The surface covered by this antibody Fv was a face of the β-sheet of CyaY, an iron-sulfur cluster assembly protein from Azotobacter vinelandii, along with neighboring loops and a short helical stretch. All structures and binding outcomes here were computed predictions, not measurements.

Target sequence: MSLTEARFHELIDDLQQNVEDVFEDSDLDVDLENSAGVLSVRFENGSQLILSRQEPLRQLWLAARSGGFHFDYDEAGGRWICDASGDSLGELLARVTLEQIGEELEFPEL

Starting design: VH: QVTLVESGGGVVQPGRSLRLSCAFSGFSLSDSAVGVGWIRQAPGKGLEWVAHIYWDDDKYYNPSLKSRFTISRDNSKNTLYLQMNSLRAEDTAVYFCARIYWTNDFLFDYWGQGTTVTVSS VL: DIQMTQSPSFLSASVGDRVSITCKASQDIKRYVAWYQQKPGKAPKLLIYYASYLQSGVPDRFSGSGSGTDFTLTISSLQPEDFATYYCQQYYSTPWTFGQGTKLEIK

Co-folded model of the target and the binder:
Amino acid sequence: MSLTEARFHELIDDLQQNVEDVFEDSDLDVDLENSAGVLSVRFENGSQLILSRQEPLRQLWLAARSGGFHFDYDEAGGRWICDASGDSLGELLARVTLEQIGEELEFPEL
Amino acid sequence: QVTLVESGGGVVQPGRSLRLSCAFSGFSLSDSAVGVGWIRQAPGKGLEWVAHIYWDDDKYYNPSLKSRFTISRDNSKNTLYLQMNSLRAEDTAVYFCARIYWTNDFLFDYWGQGTTVTVSS
Amino acid sequence: DIQMTQSPSFLSASVGDRVSITCKASQDIKRYVAWYQQKPGKAPKLLIYYASYLQSGVPDRFSGSGSGTDFTLTISSLQPEDFATYYCQQYYSTPWTFGQGTKLEIK
Repeated sequence: MSLTEARFHELIDDLQQNVEDVFEDSDLDVDLENSAGVLSVRFENGSQLILSRQEPLRQLWLAARSGGFHFDYDEAGGRWICDASGDSLGELLARVTLEQIGEELEFPEL
Repeated sequence: QVTLVESGGGVVQPGRSLRLSCAFSGFSLSDSAVGVGWIRQAPGKGLEWVAHIYWDDDKYYNPSLKSRFTISRDNSKNTLYLQMNSLRAEDTAVYFCARIYWTNDFLFDYWGQGTTVTVSS
Repeated sequence: DIQMTQSPSFLSASVGDRVSITCKASQDIKRYVAWYQQKPGKAPKLLIYYASYLQSGVPDRFSGSGSGTDFTLTISSLQPEDFATYYCQQYYSTPWTFGQGTKLEIK
């Protein structure tokens, strides 16, 4: 069954809050901004992670140093899955954070 | 206003080297989620991706060119470079410089006018 | 490497016509297709990305569709300034590759 508009937004709101919580609970000095449904994480070195929602396709988009990543929600697994690589959002966030700032962070199942 | 201007093209003999430059303005490679790259077009032919580089110096090359071509940048001059070694006749093309930006899914949104490289004996 | 095959190679049409250009990928590339317009003597211009998203400043008579291996660029009402060559590009994996191009001539 495809996601309803309301459920899609609930899922994105939940994932963005989880990501904010990870960075807030860390000792990292980051600038978090959530505006118009777009979450921006800016690191001290000036690099960013940007999590935006793409409603027509019911996708989460992640912009990171090396490119853009597009995620579909896997209802059976309760996680967002990258359409190109099959990585979960949590796995990919951990990887790109390590690449961009050299820090190992743990993300919940996303 | 974003602009990119290529230079350094010319006529060279096979086996020689040439360095192309791209001066850009209206953005900085010090900003995250930004890149610049090179695309070429042989006379009467289509487009071919050559290489691109991101703000953090992460680099990607067309495998067929990687052994001979090197992309680099100088952020203090807002300049992108393409070092082309061991040039061949098939490297004859117009070389375009283009910006990569996150809002366009990291595709080439602004292009220069190109610089022409001719490799002939 | 992923090959992108465009058809037709040439297309002749009148102002006001609806035209479509197709692009086939040699493997599943999901929605990772861009479309470019190039006028003679000019650099390419990005029209469409991620198969169907319209680049800012591009007229809404341009649209893109498709997923997997088959993609289409459509111009709903052809204008004189649409005379150009059109290229698809995959960006699913490096090396990024372009179609051979479709030259659109206005009668």

HC and LC mark the binder's heavy and light chains, each numbered sequentially rather than by an antibody scheme. At the start, HC Trp102 and Phe106 of CDR-H3 lay over the target's Ile50, Ala63, Gly67 and Gly68. LC Tyr32, Tyr50 and Tyr53 covered the patch around target Leu57, Trp61 and His70, while HC Asp56 and Asp58 formed salt bridges with target Arg65. Each candidate was made from the incumbent, the best design up to that point.

For HC A33V/Y101T, the predicted binding verdict was strongly favorable. HC Ala33 in CDR-H1 had made no consistent contact, whereas the larger valine reached target Ile50, pairing two branched hydrophobic side chains. HC position 101 in CDR-H3 held no stable contact as either tyrosine or threonine, though it may have influenced the loop's shape. The gain could not be assigned to either substitution alone, and both went forward in the new incumbent.

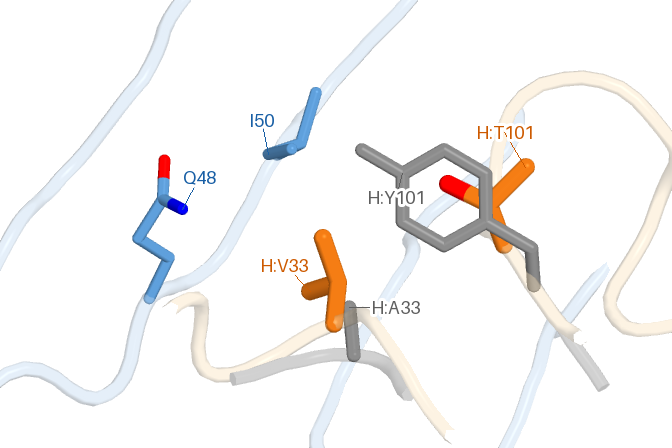
HC A33V/Y101T beside target Gln48 and Ile50, with old side chains in gray, new ones in orange and target residues in blue. Only one of the repeated predictions is pictured each time, with dashes for its possible hydrogen bonds; some don't hold up in repeat predictions, and the text doesn't count them.

With HC W55S/F106I and LC Y32T/Y53S, predicted binding suffered badly. In the incumbent, HC Trp55 rested on target Ser47, and HC Phe106 on target Ala63, Gly67 and Gly68. LC Tyr32 hydrogen-bonded to target His70 and Asp83, and LC Tyr53 lay against target Gln54, Leu57 and Trp61. The candidate could not be placed reliably on CyaY and was dropped. Removing four aromatic rings probably took away too much complementary surface.

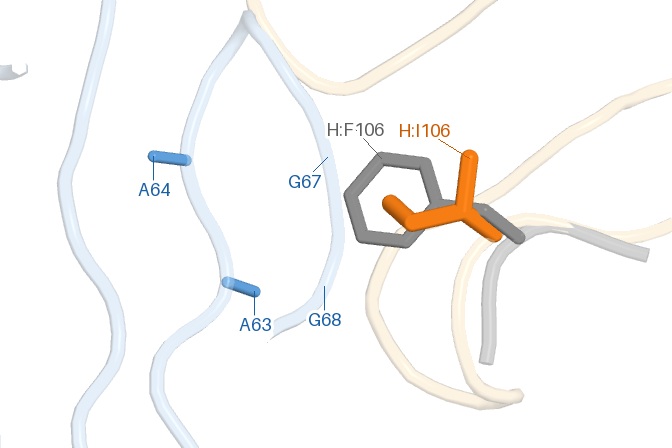
HC F106I with target Ala63, Ala64, Gly67 and Gly68.

When HC V33A/D56E/S64A/T103Q/Y110V was set against the incumbent, the predicted advantage went to the candidate. The restored HC Ala33 only grazed target Gln48 and Ile50. In CDR-H2, HC Glu56 lost the aspartate's salt bridge to target Arg65, while HC Asp58 gained packing against that arginine. HC position 64 in the framework and positions 103 and 110 in CDR-H3 had no lasting contact before or after. These contacts did not explain the gain, but all five substitutions were carried forward.

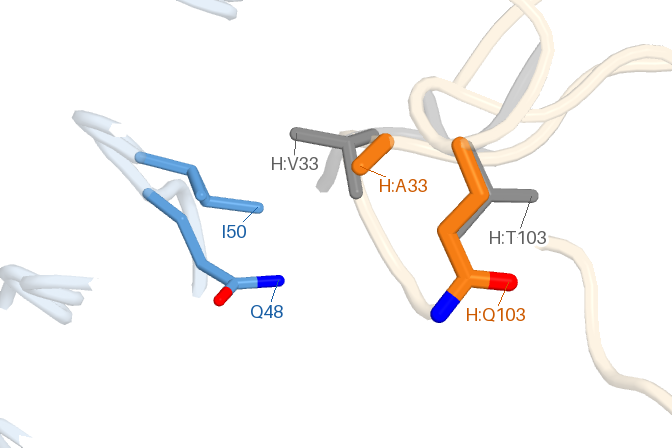
HC V33A/T103Q with target Gln48 and Ile50.

Once HC W55N/W102M and LC Y50E were made, the modelled interaction was severely undermined. HC Trp55 had leaned on target Arg65, and HC Trp102 on target Ile50 and Ala63. LC Tyr50 in CDR-L2 had touched target Leu57, Gln59, Trp61 and His70 and hydrogen-bonded to Gln59 and Asp83. No dependable arrangement emerged for the candidate. Both the lost rings and a new negative charge near target Asp83 were plausible causes, and the incumbent stayed.

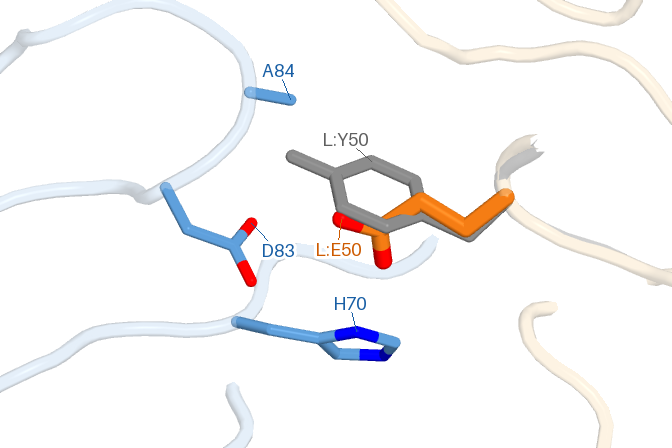
LC Y50E, with the old binder laid onto the new pose, beside target His70, Asp83 and Ala84.

In predicted binding, the candidate with HC D31H/W102A and LC K30Y was greatly impaired. HC Asp31 had hydrogen-bonded to target Gln48, and LC Lys30 had just brushed target Asp83. Alanine at HC position 102 could hardly replace the indole's coverage of target Ile50 and Ala63. That was an attractive explanation, but the substitution was not isolated and the new complex was too uncertain to read. None of the three was kept.

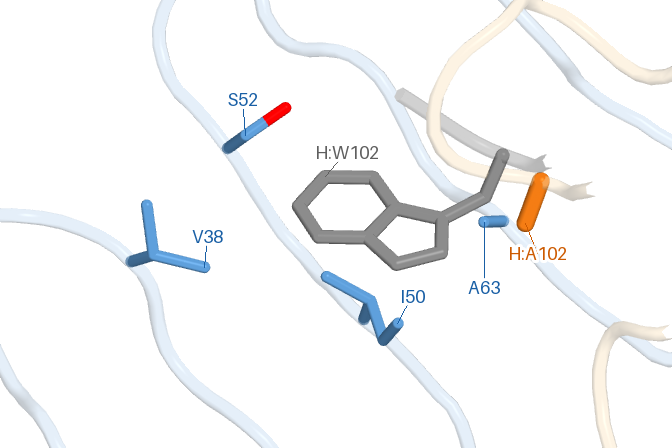
HC W102A with target Val38, Ile50, Ser52 and Ala63.

HC D31T/W55Y/V110Y made predicted binding weaker. HC Thr31 gave up the hydrogen bond to target Gln48 and only skimmed Arg42. HC Tyr55 made glancing contact with target Asn45 and Gly46 in place of the tryptophan's packing on Arg65, and HC Asp58 lost its packing there too. HC Tyr110 stayed out of the interface. Looser contact around the arginine may have outweighed a new one between LC Lys30 and target Ala84, and the incumbent held.

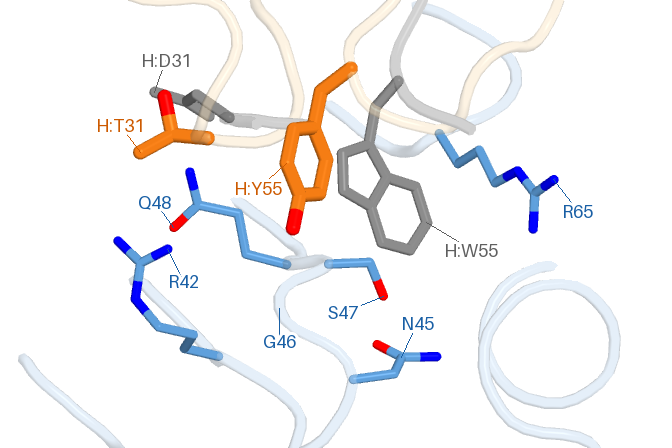
HC D31T/W55Y with target Arg42, Asn45, Gly46, Ser47, Gln48 and Arg65.

For HC D31T/V110Y with LC T94Y, the computed binding verdict was neutral. The hydrogen bond from HC position 31 to target Gln48 again disappeared, but HC Ser32 settled against that glutamine, perhaps compensating. Neither HC Tyr110 nor LC Tyr94 in CDR-L3 engaged the target consistently. The candidate was not adopted.

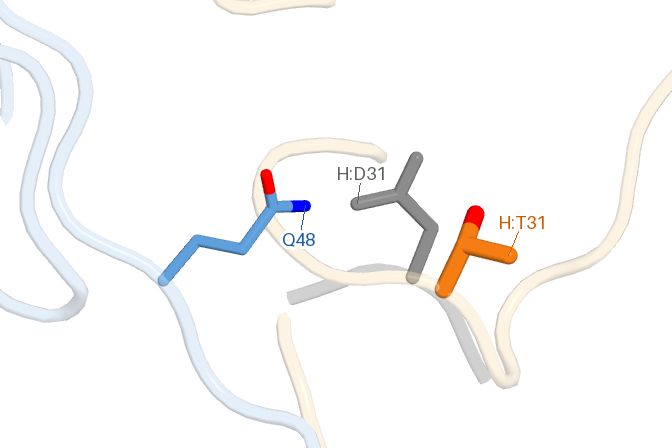
HC D31T with target Gln48.

In the case of HC D31T/D57G/V110Y, predicted binding suffered. HC Thr31 lacked the bond to target Gln48, yet HC Ser32 gained both packing and a hydrogen bond there, and HC Glu56 reached target Ser47. HC positions 57 and 110 had no regular contact in either form, so the contacts offered little explanation. Comparison with the previous candidate cast suspicion on the glycine, which may have made CDR-H2 too flexible. The incumbent remained.

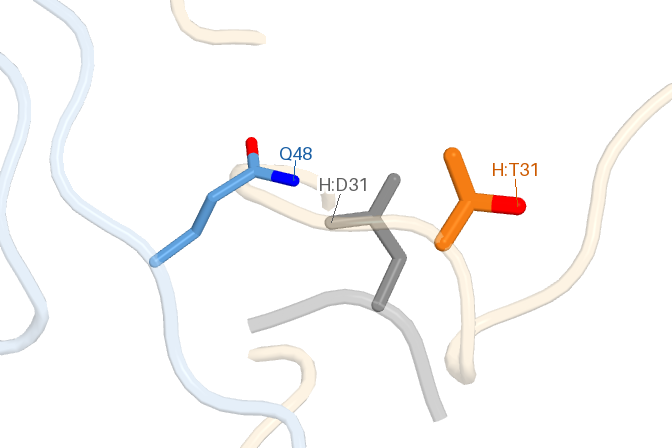
HC D31T shown beside target Gln48.

Between HC D31T/A33G/W55F/V110Y and the incumbent, a slight predicted advantage went to the candidate. HC Phe55 lay on target Gly46, where the tryptophan had instead contacted Arg65; a glycine leaves its backbone open to a flat ring. HC Thr31 and Gly33 lost their predecessors' contacts, and HC Tyr110 made none, but HC Ser32 gained packing and a backbone hydrogen bond with target Gln48. Either rearrangement could have supplied the small gain. All four substitutions entered the new incumbent.

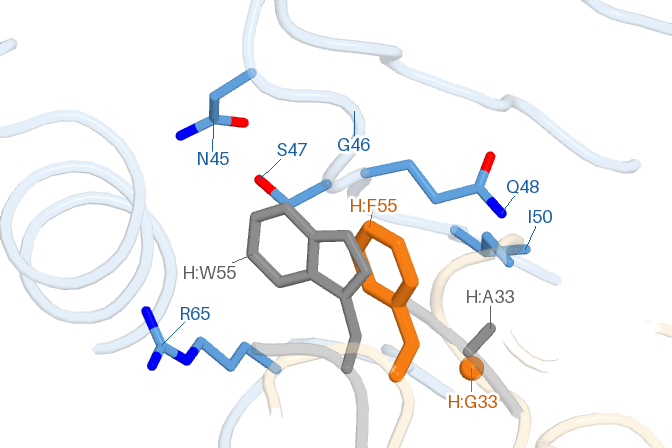
HC A33G/W55F with target Asn45, Gly46, Ser47, Gln48, Ile50 and Arg65.

Once HC G33V/F55W/Q103S was introduced, the predicted interaction was undermined. HC Val33 reached target Gln48, Ile50 and Ala63, and HC Trp55 traded target Gly46 for Asn45, Ser47 and Arg65. HC Ser32 lost its packing and backbone hydrogen bond at target Gln48 and met Arg65, against which HC Glu56 no longer packed. HC position 103 remained without a stable contact, so any effect there was presumably indirect. The bulkier side chains touched more of the target without yielding a better design, and the candidate was set aside.

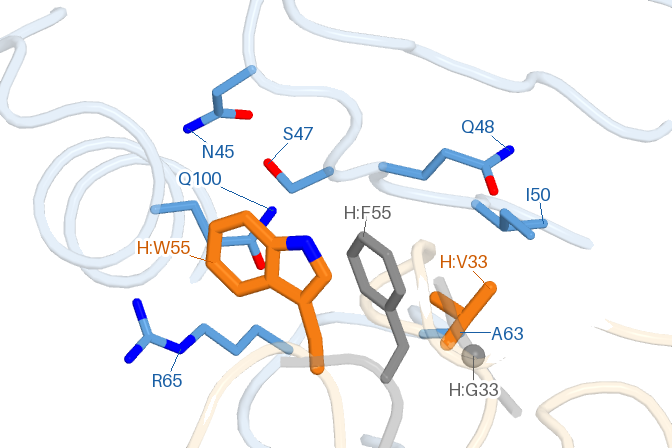
HC G33V/F55W with target Asn45, Ser47, Gln48, Ile50, Ala63, Arg65 and Gln100.

HC G33V alone made predicted binding essentially no different. The valine added a contact with target Ala63, and HC Thr31 gained a hydrogen bond to target Gln48, while HC Ser32 again exchanged its hold on Gln48 for packing on Arg65. Gains and losses appeared to balance, suggesting that neither the valine nor the serine's shift was enough to explain the previous decline. The incumbent kept its glycine.

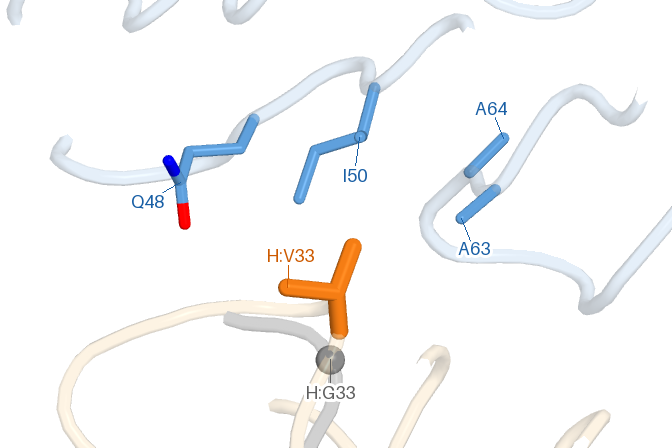
HC G33V with target Gln48, Ile50, Ala63 and Ala64.

HC F106S made predicted binding much weaker. The phenylalanine had covered target Ala63, Gly67 and Gly68, a patch with almost no side-chain bulk that suits a broad nonpolar ring. A small polar serine probably left it uncovered, and no trustworthy bound structure was obtained. This single substitution tied the loss directly to HC Phe106, which was retained.

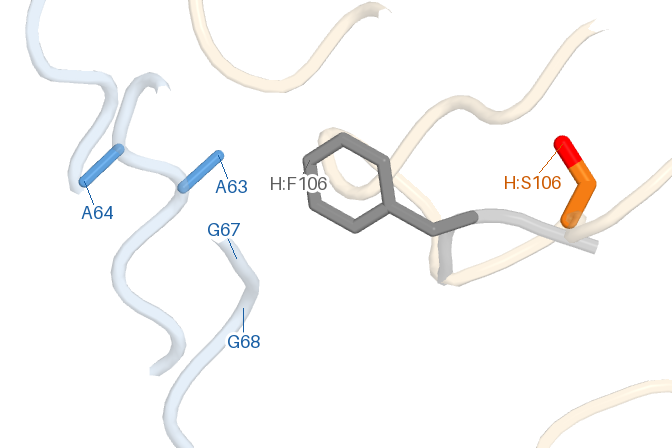
HC F106S with target Ala63, Ala64, Gly67 and Gly68.

For LC R31F, the predicted binding verdict was strongly unfavorable. LC Arg31 in CDR-L1 had rested against target Leu57, whereas the phenylalanine found no steady partner. LC Tyr32 lost its packing on target Asp83, HC Ser32 its backbone bond to target Gln48, and HC Phe55 moved from target Gly46 to Arg65. A salt bridge from HC Glu56 to target Arg65 and a hydrogen bond from LC Tyr53 to target Gln54 did not make up the difference. Arginine's long, flexible chain may have fitted beside the leucine in a way a rigid ring could not, and it stayed in the incumbent.

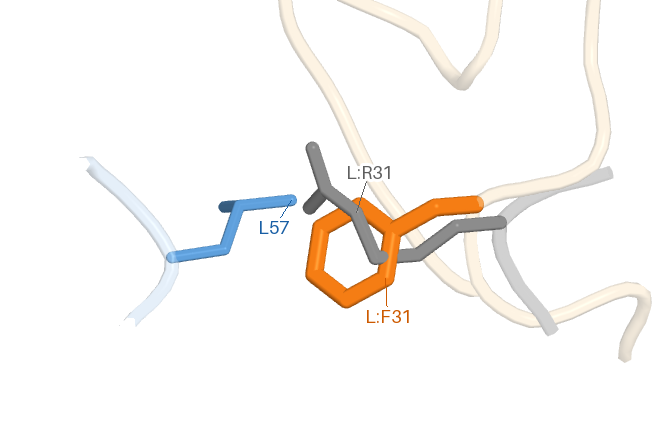
LC R31F with target Leu57.

As for HC G33V/F55W/T101E, predicted binding was largely unaffected. HC Val33 gained contact with target Ile50 and Ala63, and HC Trp55 kept target Gly46 while adding Asn45. HC Ser32 again left target Gln48 for Arg65, and HC Glu101, like the threonine, had no persistent contact. This hinted that HC Q103S had caused the earlier decline alongside G33V/F55W, although a compensating benefit from the glutamate could not be excluded. The incumbent stood.

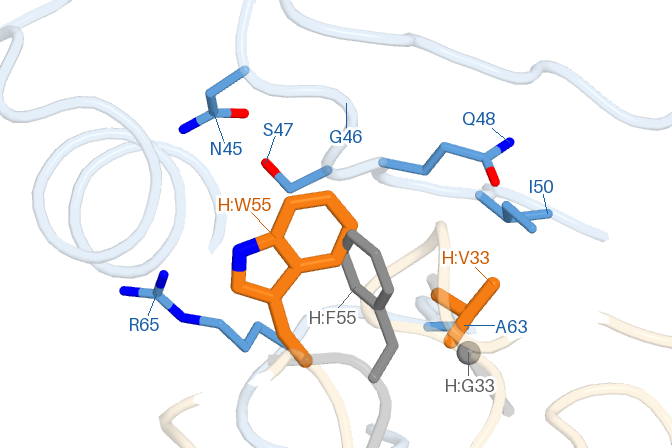
HC G33V/F55W with target Asn45, Gly46, Ser47, Gln48, Ile50, Ala63 and Arg65.

The best design overall was the incumbent established by HC D31T/A33G/W55F/V110Y. It differed from the start by HC D31T/A33G/W55F/D56E/S64A/Y101T/T103Q, with the light chain unchanged. It was predicted to bind far better than the starting design, with moderate confidence in its modelled interface.

Final design: VH: QVTLVESGGGVVQPGRSLRLSCAFSGFSLSTSGVGVGWIRQAPGKGLEWVAHIYFEDDKYYNPALKSRFTISRDNSKNTLYLQMNSLRAEDTAVYFCARITWQNDFLFDYWGQGTTVTVSS VL: DIQMTQSPSFLSASVGDRVSITCKASQDIKRYVAWYQQKPGKAPKLLIYYASYLQSGVPDRFSGSGSGTDFTLTISSLQPEDFATYYCQQYYSTPWTFGQGTKLEIK

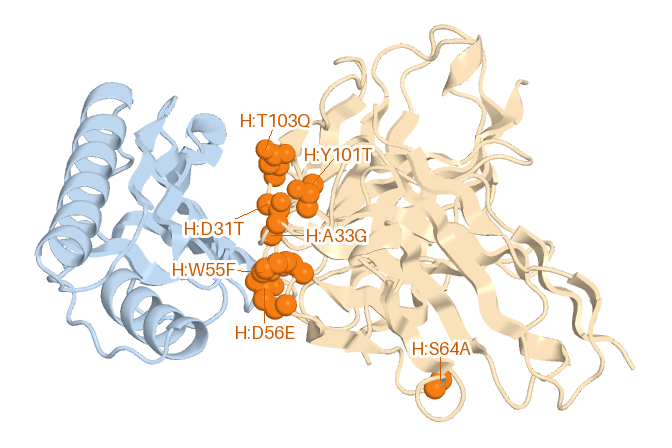
The whole final complex, with the target in pale blue, the binder in pale orange and side chains that differ from the start as orange spheres.

Taken together, the predictions favored a binder that laid aromatic rings across this sheet and kept polar partners around them. The clearest preferences, each tested alone, were HC Phe106 over serine on target Ala63, Gly67 and Gly68, and LC Arg31 over phenylalanine beside target Leu57. Grouped substitutions also supported keeping HC Trp102 on target Ile50 and Ala63, and LC Tyr32, Tyr50 and Tyr53 around target Leu57, Trp61, His70 and Asp83, where tyrosine offered both packing and hydrogen bonds. The best design also kept an acid, HC Asp58, at target Arg65 and a small polar residue, HC Ser32, at target Gln48, though neither was varied.

There was more latitude at HC position 33, where glycine, alanine and valine all served, and at HC position 55, where phenylalanine and tryptophan both appeared in incumbents. HC Thr101 and Gln103 arrived with predicted gains despite making no steady contact, which argued for keeping them without proving their roles. The predictions weighed against shrinking the central aromatics and, more tentatively, against an acid at LC position 50, tyrosine at HC position 55, glycine at HC position 57 and serine at HC position 103.